# Shaping a nanobody against a GIY-YIG nuclease

The target is a GIY-YIG nuclease family protein from Alphaproteobacteria. The nanobody's site spans aromatic and aliphatic side chains on the target's strands, along with neighboring helices and loops.

Target sequence: MRTYFVYILASQPHGTLYVGVTNDLLSRVEAHRNGEGSKFTSRYNVGLLVHYELFTDIEQAIQREKSLKRYRRDWKINLIERENPNWQDLYPKLRALPGNASDAPGAGLGPRDKPEDDNG

Starting nanobody: QVQLVESGGGLVQAGGSLRLSCAASGFTFDDNPMAWFRRAPGKEREFVAYIKLDTSSTEYTDSVKGRFTISRDHAKNTVSLQMNSLRPEDTAVYYCAKLEFLGRGAEWYWGQGTRVTVSA

Backbone model:
Amino acid sequence: MRTYFVYILASQPHGTLYVGVTNDLLSRVEAHRNGEGSKFTSRYNVGLLVHYELFTDIEQAIQREKSLKRYRRDWKINLIERENPNWQDLYPKLRALPGNASDAPGAGLGPRDKPEDDNG
Amino acid sequence: QVQLVESGGGLVQAGGSLRLSCAASGFTFDDNPMAWFRRAPGKEREFVAYIKLDTSSTEYTDSVKGRFTISRDHAKNTVSLQMNSLRPEDTAVYYCAKLEFLGRGAEWYWGQGTRVTVSA
Repeated sequence: MRTYFVYILASQPHGTLYVGVTNDLLSRVEAHRNGEGSKFTSRYNVGLLVHYELFTDIEQAIQREKSLKRYRRDWKINLIERENPNWQDLYPKLRALPGNASDAPGAGLGPRDKPEDDNG
Repeated sequence: QVQLVESGGGLVQAGGSLRLSCAASGFTFDDNPMAWFRRAPGKEREFVAYIKLDTSSTEYTDSVKGRFTISRDHAKNTVSLQMNSLRPEDTAVYYCAKLEFLGRGAEWYWGQGTRVTVSA
């Protein structure tokens, strides 16, 4: 079963916000943090993972992403602070969870399979 | 090794209630997003509800909103699903699940499941 994520990145608490959707949250956030995710996030140093939502239906995830992109800034901040009042970076915690394979070949490595990104 | 053991399933009349519990072992319970999924006879496994780490943030599939409540058992490191106003279409095997990151995406680690049968 495929899991999709709608997520919000921040440059800092109350900073610049970026909304995205992906099927590979850790890889996508890592790309943003390394300046390889988008021109926007690279230009404004947007890489703190401050919020995410899980979906098993890609249409619902896409609808949620579109909805969050239209949120007023205050509504996005309220959404973040409801669960993450201190704007903690959630990425290190998720990367450290059991089962996050480091570099074992074939166990945690797979091709970046993203037909939706390739307009597939 | 991570193990998830569901309990609380059974036979119940429509309109009745059940509470499912999920006992988790083999990992620290405080940082993991956890969920309930279900598989009805002849159907694919579907999302029911999830709860995020260290928060009371919850989300539900539309068909169970207002009837089901996912919660963390504050007395033990368990996750529960309170199911009220049960309907025959809620008949399924219910699975507790833990989100794991495997290097190329997030995957759900499943328990064995507990059967819920709702009779008309």

Every structure and effect on binding here is a computed prediction, presumably a reasonable guess, and none has been measured. Residues are numbered sequentially along each chain, without an antibody numbering scheme. Each candidate is built on and compared with the best design so far, called the parent.

## 1. What does F101D do in CDR3?

It makes the candidate far inferior by the score. The binder's Phe101 rests against target Phe5, Leu26, Leu94 and Asn100, whereas the aspartate version has no reliable pose. A short, charged side chain probably suits this largely hydrophobic patch poorly.

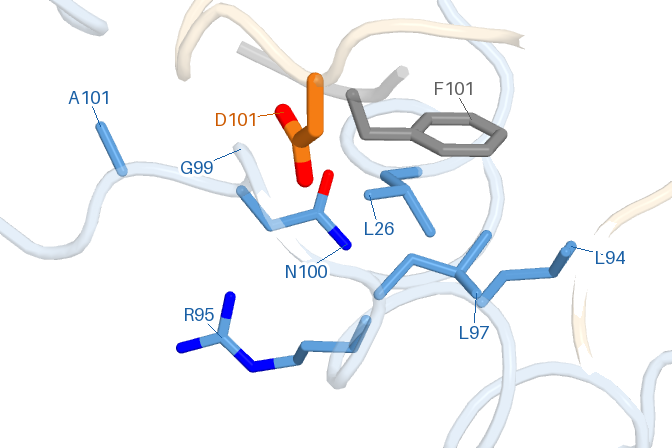
F101D overlaid on the parent's pose near target Leu26 and Leu94, with the old side chain gray, the new orange and the target blue. These views use one predicted model apiece and draw its polar contacts as dashes; the text counts only contacts that most of the models share.

## 2. How does L102R fare next door?

By the score it is superior, and it becomes the parent. In CDR3, Leu102 only grazes target Gly99 and Ala101, and arginine adds just a brush with Asn100. A polar side chain may suit this lightly engaged spot, though the contacts explain little.

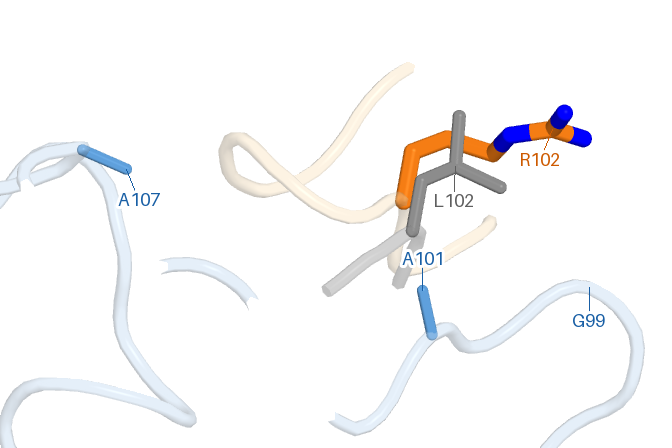
L102R beside target Gly99, Ala101 and Ala107.

## 3. What comes of R104W?

This CDR3 change is far inferior by the score. The binder's Arg104 merely skims target Asn23 and Asp24, yet with tryptophan the nanobody cannot be placed confidently. The rigid ring may be hard to accommodate along this polar loop.

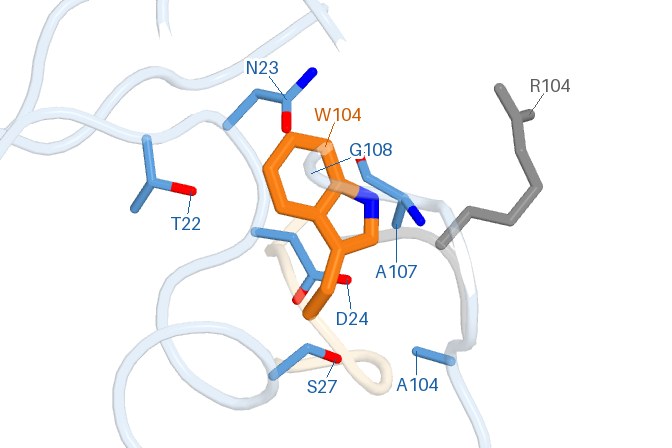
R104W overlaid on the parent's pose near target Asn23 and Asp24.

## 4. What if CDR2 takes L53R and S57H?

The pair is inferior by the score, and by a wide margin. The binder's Leu53 has no consistent target contact, while its Ser57 sits against target Glu83. No dependable pose emerges afterward, and either larger side chain could be responsible.

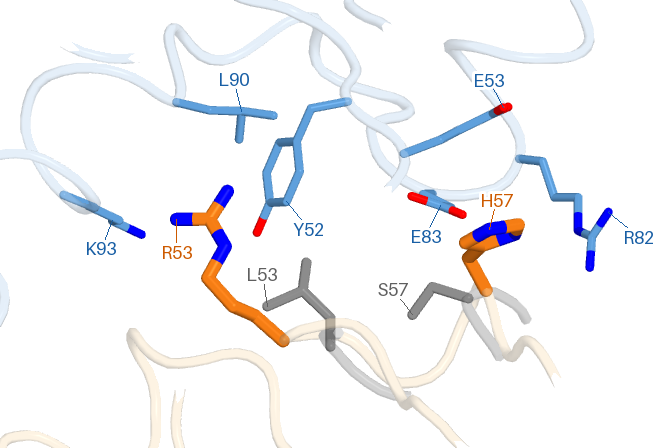
L53R and S57H overlaid on the parent's pose near target Tyr52, Arg82 and Glu83.

## 5. How do N32Y and S56G work together?

The result is inferior by the score. In CDR1, Tyr32 leans on target Leu97 just as asparagine does. In CDR2, Gly56 loses serine's backbone hydrogen bond to target Arg82. The pose also shifts, and the binder's Leu99 leaves target Leu54. Neither change can be blamed individually.

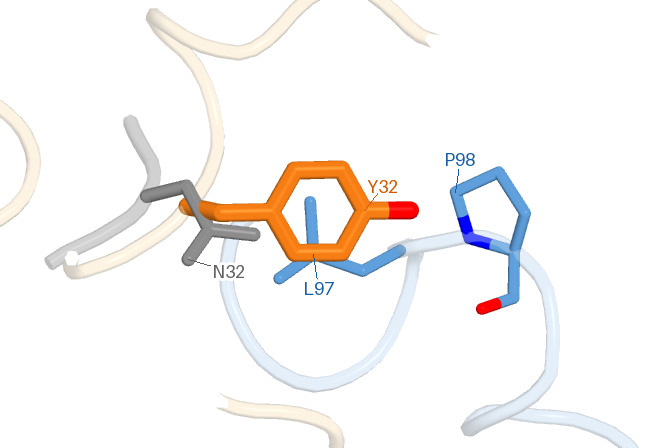
N32Y beside target Leu97 and Pro98.

## 6. What happens when K52R accompanies F101D?

This candidate is far inferior by the score and lacks a trustworthy pose. In the parent, CDR2's Lys52 forms a salt bridge with target Glu83 and a hydrogen bond to the backbone of target Tyr52. Arginine preserves the charge, but its effect is hidden, since F101D already does great harm alone.

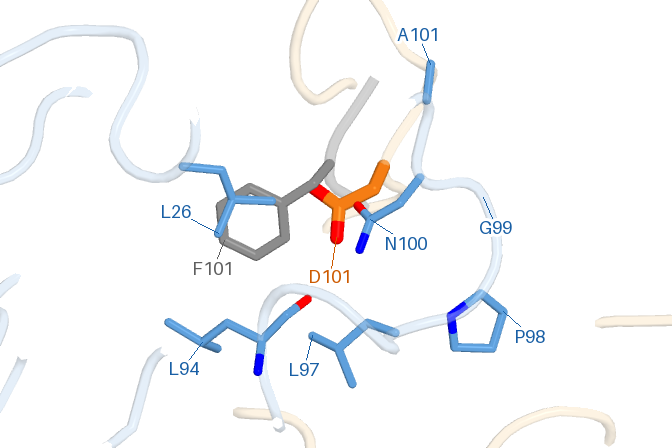
F101D overlaid on the parent's pose near target Leu26, Leu94 and Leu97.

## 7. And K98Y with F101T?

By the score, these CDR3 changes are far inferior. The binder's Lys98 hardly reaches target Pro98, while its Phe101 nestles among target Phe5, Leu26, Leu94 and Leu97. The new pose is uncertain. Trading the ring for small, polar threonine is a plausible cause, though K98Y may contribute.

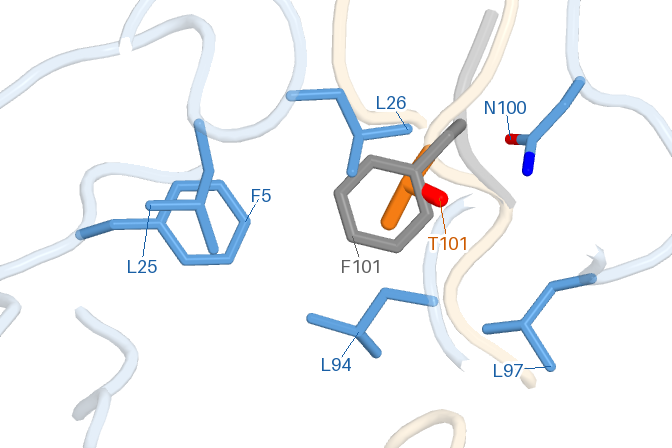
F101T overlaid on the parent's pose near target Phe5, Leu26 and Leu94.

## 8. Where do S56D and E100F lead?

They give a design superior by the score, and both carry forward. In CDR3, Glu100 only brushes target Gly99 and Asn100, whereas Phe100 lies against Leu97 and Pro98, nonpolar partners suited to a ring. Asp56 gives up the backbone bond to target Arg82, so that bond appears dispensable.

As the pose adjusts, the binder's Asn32 bonds to the backbone of target Arg95, its Pro33 meets target Leu54, and its Phe101 trades packing on target Leu97 for Leu25. Binder Leu99 leaves target Leu54. The new ring may drive the gain, but it is not tested alone.

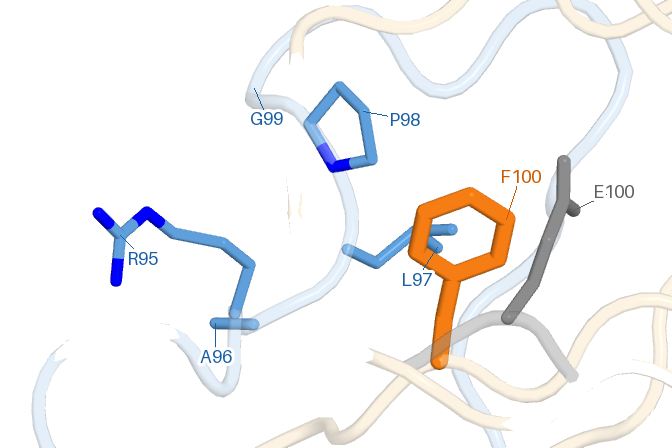
E100F beside target Leu97 and Pro98.

## 9. What do F29Y and G105I bring?

Together they are far inferior by the score. CDR1 position 29 scarcely touches target Arg95 with either ring. In CDR3, Gly105 makes a backbone hydrogen bond to target Asp24 that Ile105 lacks, and binder Arg102 loses target Leu97. Branched isoleucine may restrict the loop, outweighing new CDR2 contacts with target Tyr52 and Leu54, though F29Y could also matter.

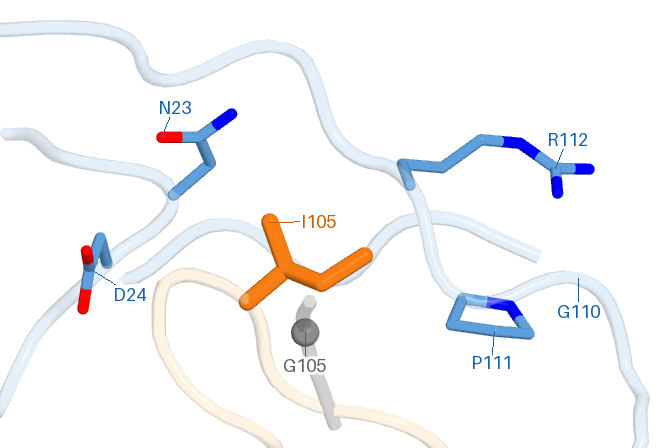
G105I beside target Asn23 and Asp24.

## 10. How does CDR1 respond to P33F?

The candidate comes out far inferior by the score. Both side chains press against target Tyr52 and Leu54, but with phenylalanine the pose moves. Binder Asn32, Tyr50 and Phe101 lose hydrogen bonds to the target backbone at Arg95, Leu54 and Leu97, respectively. The larger ring probably needs more room than this spot offers.

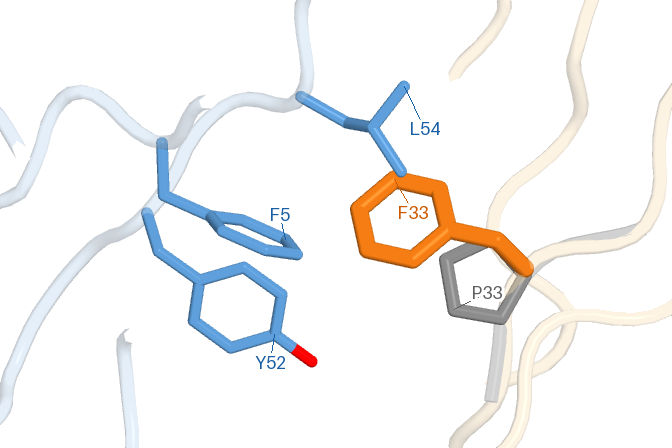
P33F near target Phe5, Tyr52 and Leu54, with the parent overlaid on the new pose.

## 11. What about F101I?

Isoleucine is far inferior by the score. It still contacts target Phe5, Leu25, Leu26 and Leu94, but the pose shifts and its backbone bonds to target Arg95 and Leu97 disappear. Binder Asn32, Arg102 and Trp108 lose contacts too. Hydrophobicity alone seems insufficient here: the ring's size and flatness may hold the loop in register.

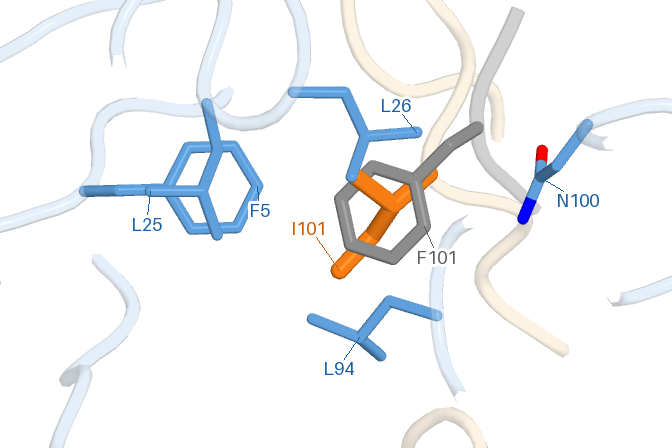
F101I near target Phe5, Leu25, Leu26 and Leu94, with the parent overlaid on the new pose.

## 12. What follows from N32E plus F101T?

The score marks this pair as far inferior, and no convincing pose is found. In the parent, Asn32 and Phe101 both hydrogen-bond to the backbone of target Arg95. Glutamate lacks asparagine's donor group, and threonine cannot cover the hydrophobic patch as a ring does, so either could hurt.

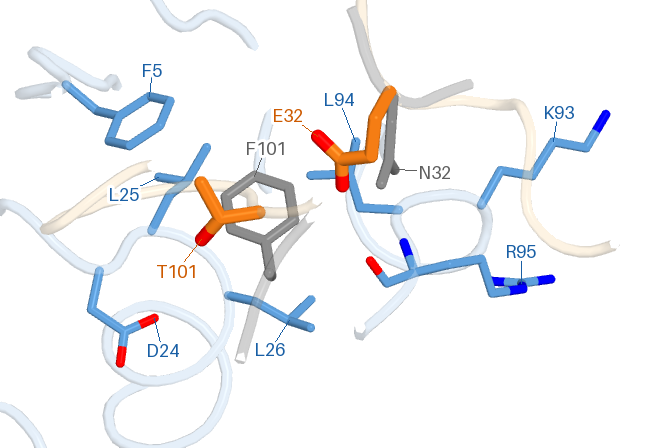
F101T and N32E overlaid on the parent's pose near target Phe5, Leu94 and Arg95.

## 13. What if G103R and R104G swap neighbors in CDR3?

The swap is superior by the score and becomes the parent. Previously, both positions make only glancing contact around target Asp24. Now Arg103 forms a salt bridge with Glu30 on a target helix, and the Gly104 backbone hydrogen-bonds to target Asp24. Glycine's flexibility may help the relocated charge reach its partner.

In the shifted pose, binder Asp54 also pairs with target Lys93, although binder Phe101 loses target Leu26 and its backbone bond to Leu97.

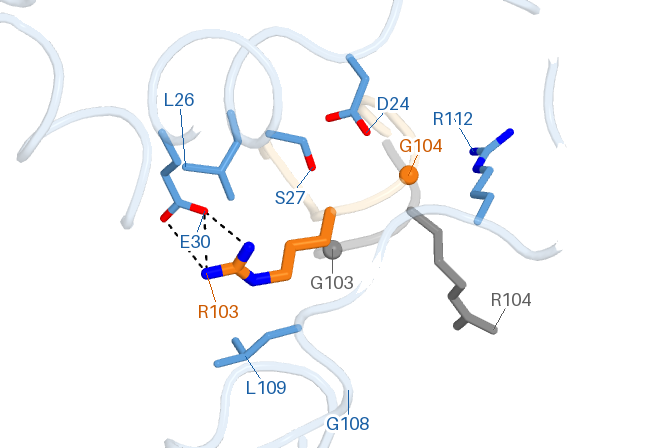
G103R and R104G beside target Asp24, Ser27 and Glu30.

## 14. How do N32H and G104P compare with the parent?

They are inferior by the score. His32 rests on target Leu94 and Leu97 in place of asparagine's hydrogen bond to the Lys93 backbone. Pro104 loses glycine's bond to target Asp24, perhaps because proline is rigid and has no backbone NH. Binder Asp54 also loses its salt bridge. The two changes' effects cannot be separated.

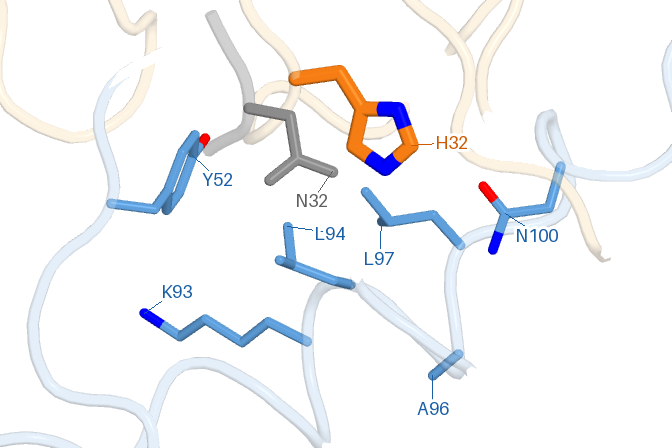
N32H beside target Lys93, Leu94 and Leu97.

## 15. What is the effect of D31N with K52Y?

The combination proves far inferior by the score. In CDR1, Asn31 still touches target Lys93 but lacks aspartate's salt bridge. The binder's new Tyr52 bonds to the backbone of target Tyr52 and Leu54, but lacks lysine's bridge to target Glu83. Losing these charge pairs probably matters, though each one's share is unknown.

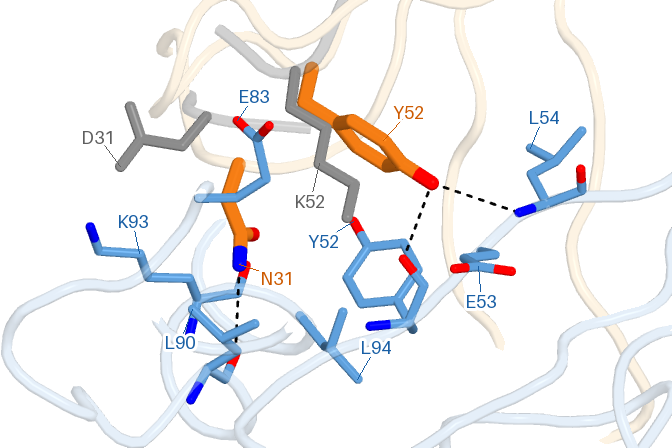
K52Y and D31N beside target Tyr52, Leu54, Glu83 and Lys93.

## 16. What does R103T do?

Threonine is inferior by the score, so Arg103 stays. The salt bridge to target Glu30 gives way to faint contacts with target Asp24, Leu26 and Ser27, and the pose shifts. This single change supports the idea that arginine's reach and charge are useful here.

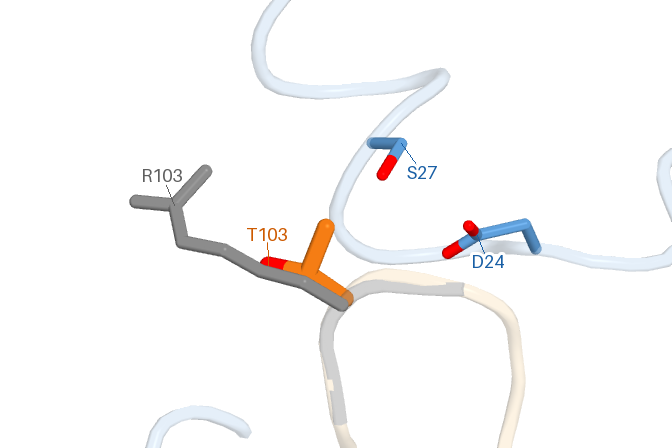
R103T near target Asp24 and Ser27, with the parent overlaid on the new pose.

## What this target wants from a binder

Candidate 13 is the best overall, far superior to the start by the score, with a confidently predicted interface. It carries S56D, E100F, L102R, G103R and R104G.

Final nanobody: QVQLVESGGGLVQAGGSLRLSCAASGFTFDDNPMAWFRRAPGKEREFVAYIKLDTDSTEYTDSVKGRFTISRDHAKNTVSLQMNSLRPEDTAVYYCAKLFFRRGGAEWYWGQGTRVTVSA

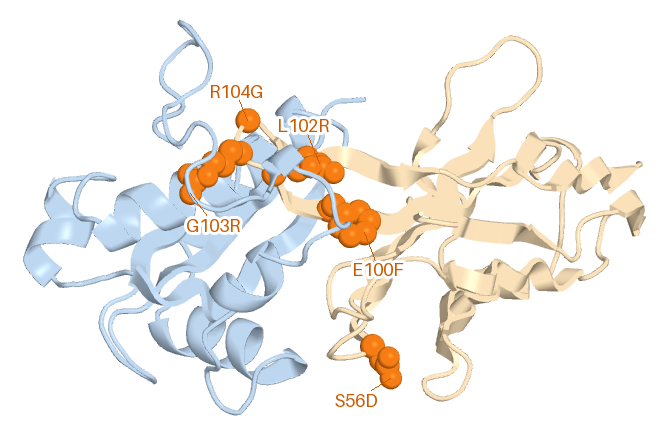
The final complex, with the target pale blue, the binder pale orange and side chains that differ from the start as orange spheres.

The predictions favor an aromatic center. Binder Phe101 sits against target Phe5, Leu25, Tyr52 and Leu94, and every candidate replacing it is far inferior. Nearby, binder Phe100 covers target Pro98, and compact Pro33 fits against target Tyr52 and Leu54. Other binder contacts go untested, including Leu99 and Ala106 on target Phe5, and Tyr50 and Trp108 on target Leu54.

Around that center, the predictions favor complementary charges: binder Lys52 with target Glu83, binder Arg103 with target Glu30, and binder Asp31 and Asp54 with target Lys93. They also prefer arginine to leucine at binder position 102, and appear to favor flexible glycines at 104 and 105, though that evidence comes from paired changes.

They argue against bulky rings at binder positions 33 and 104, against giving up the ring at 101 even for isoleucine, and against neutralizing the surrounding salt bridges.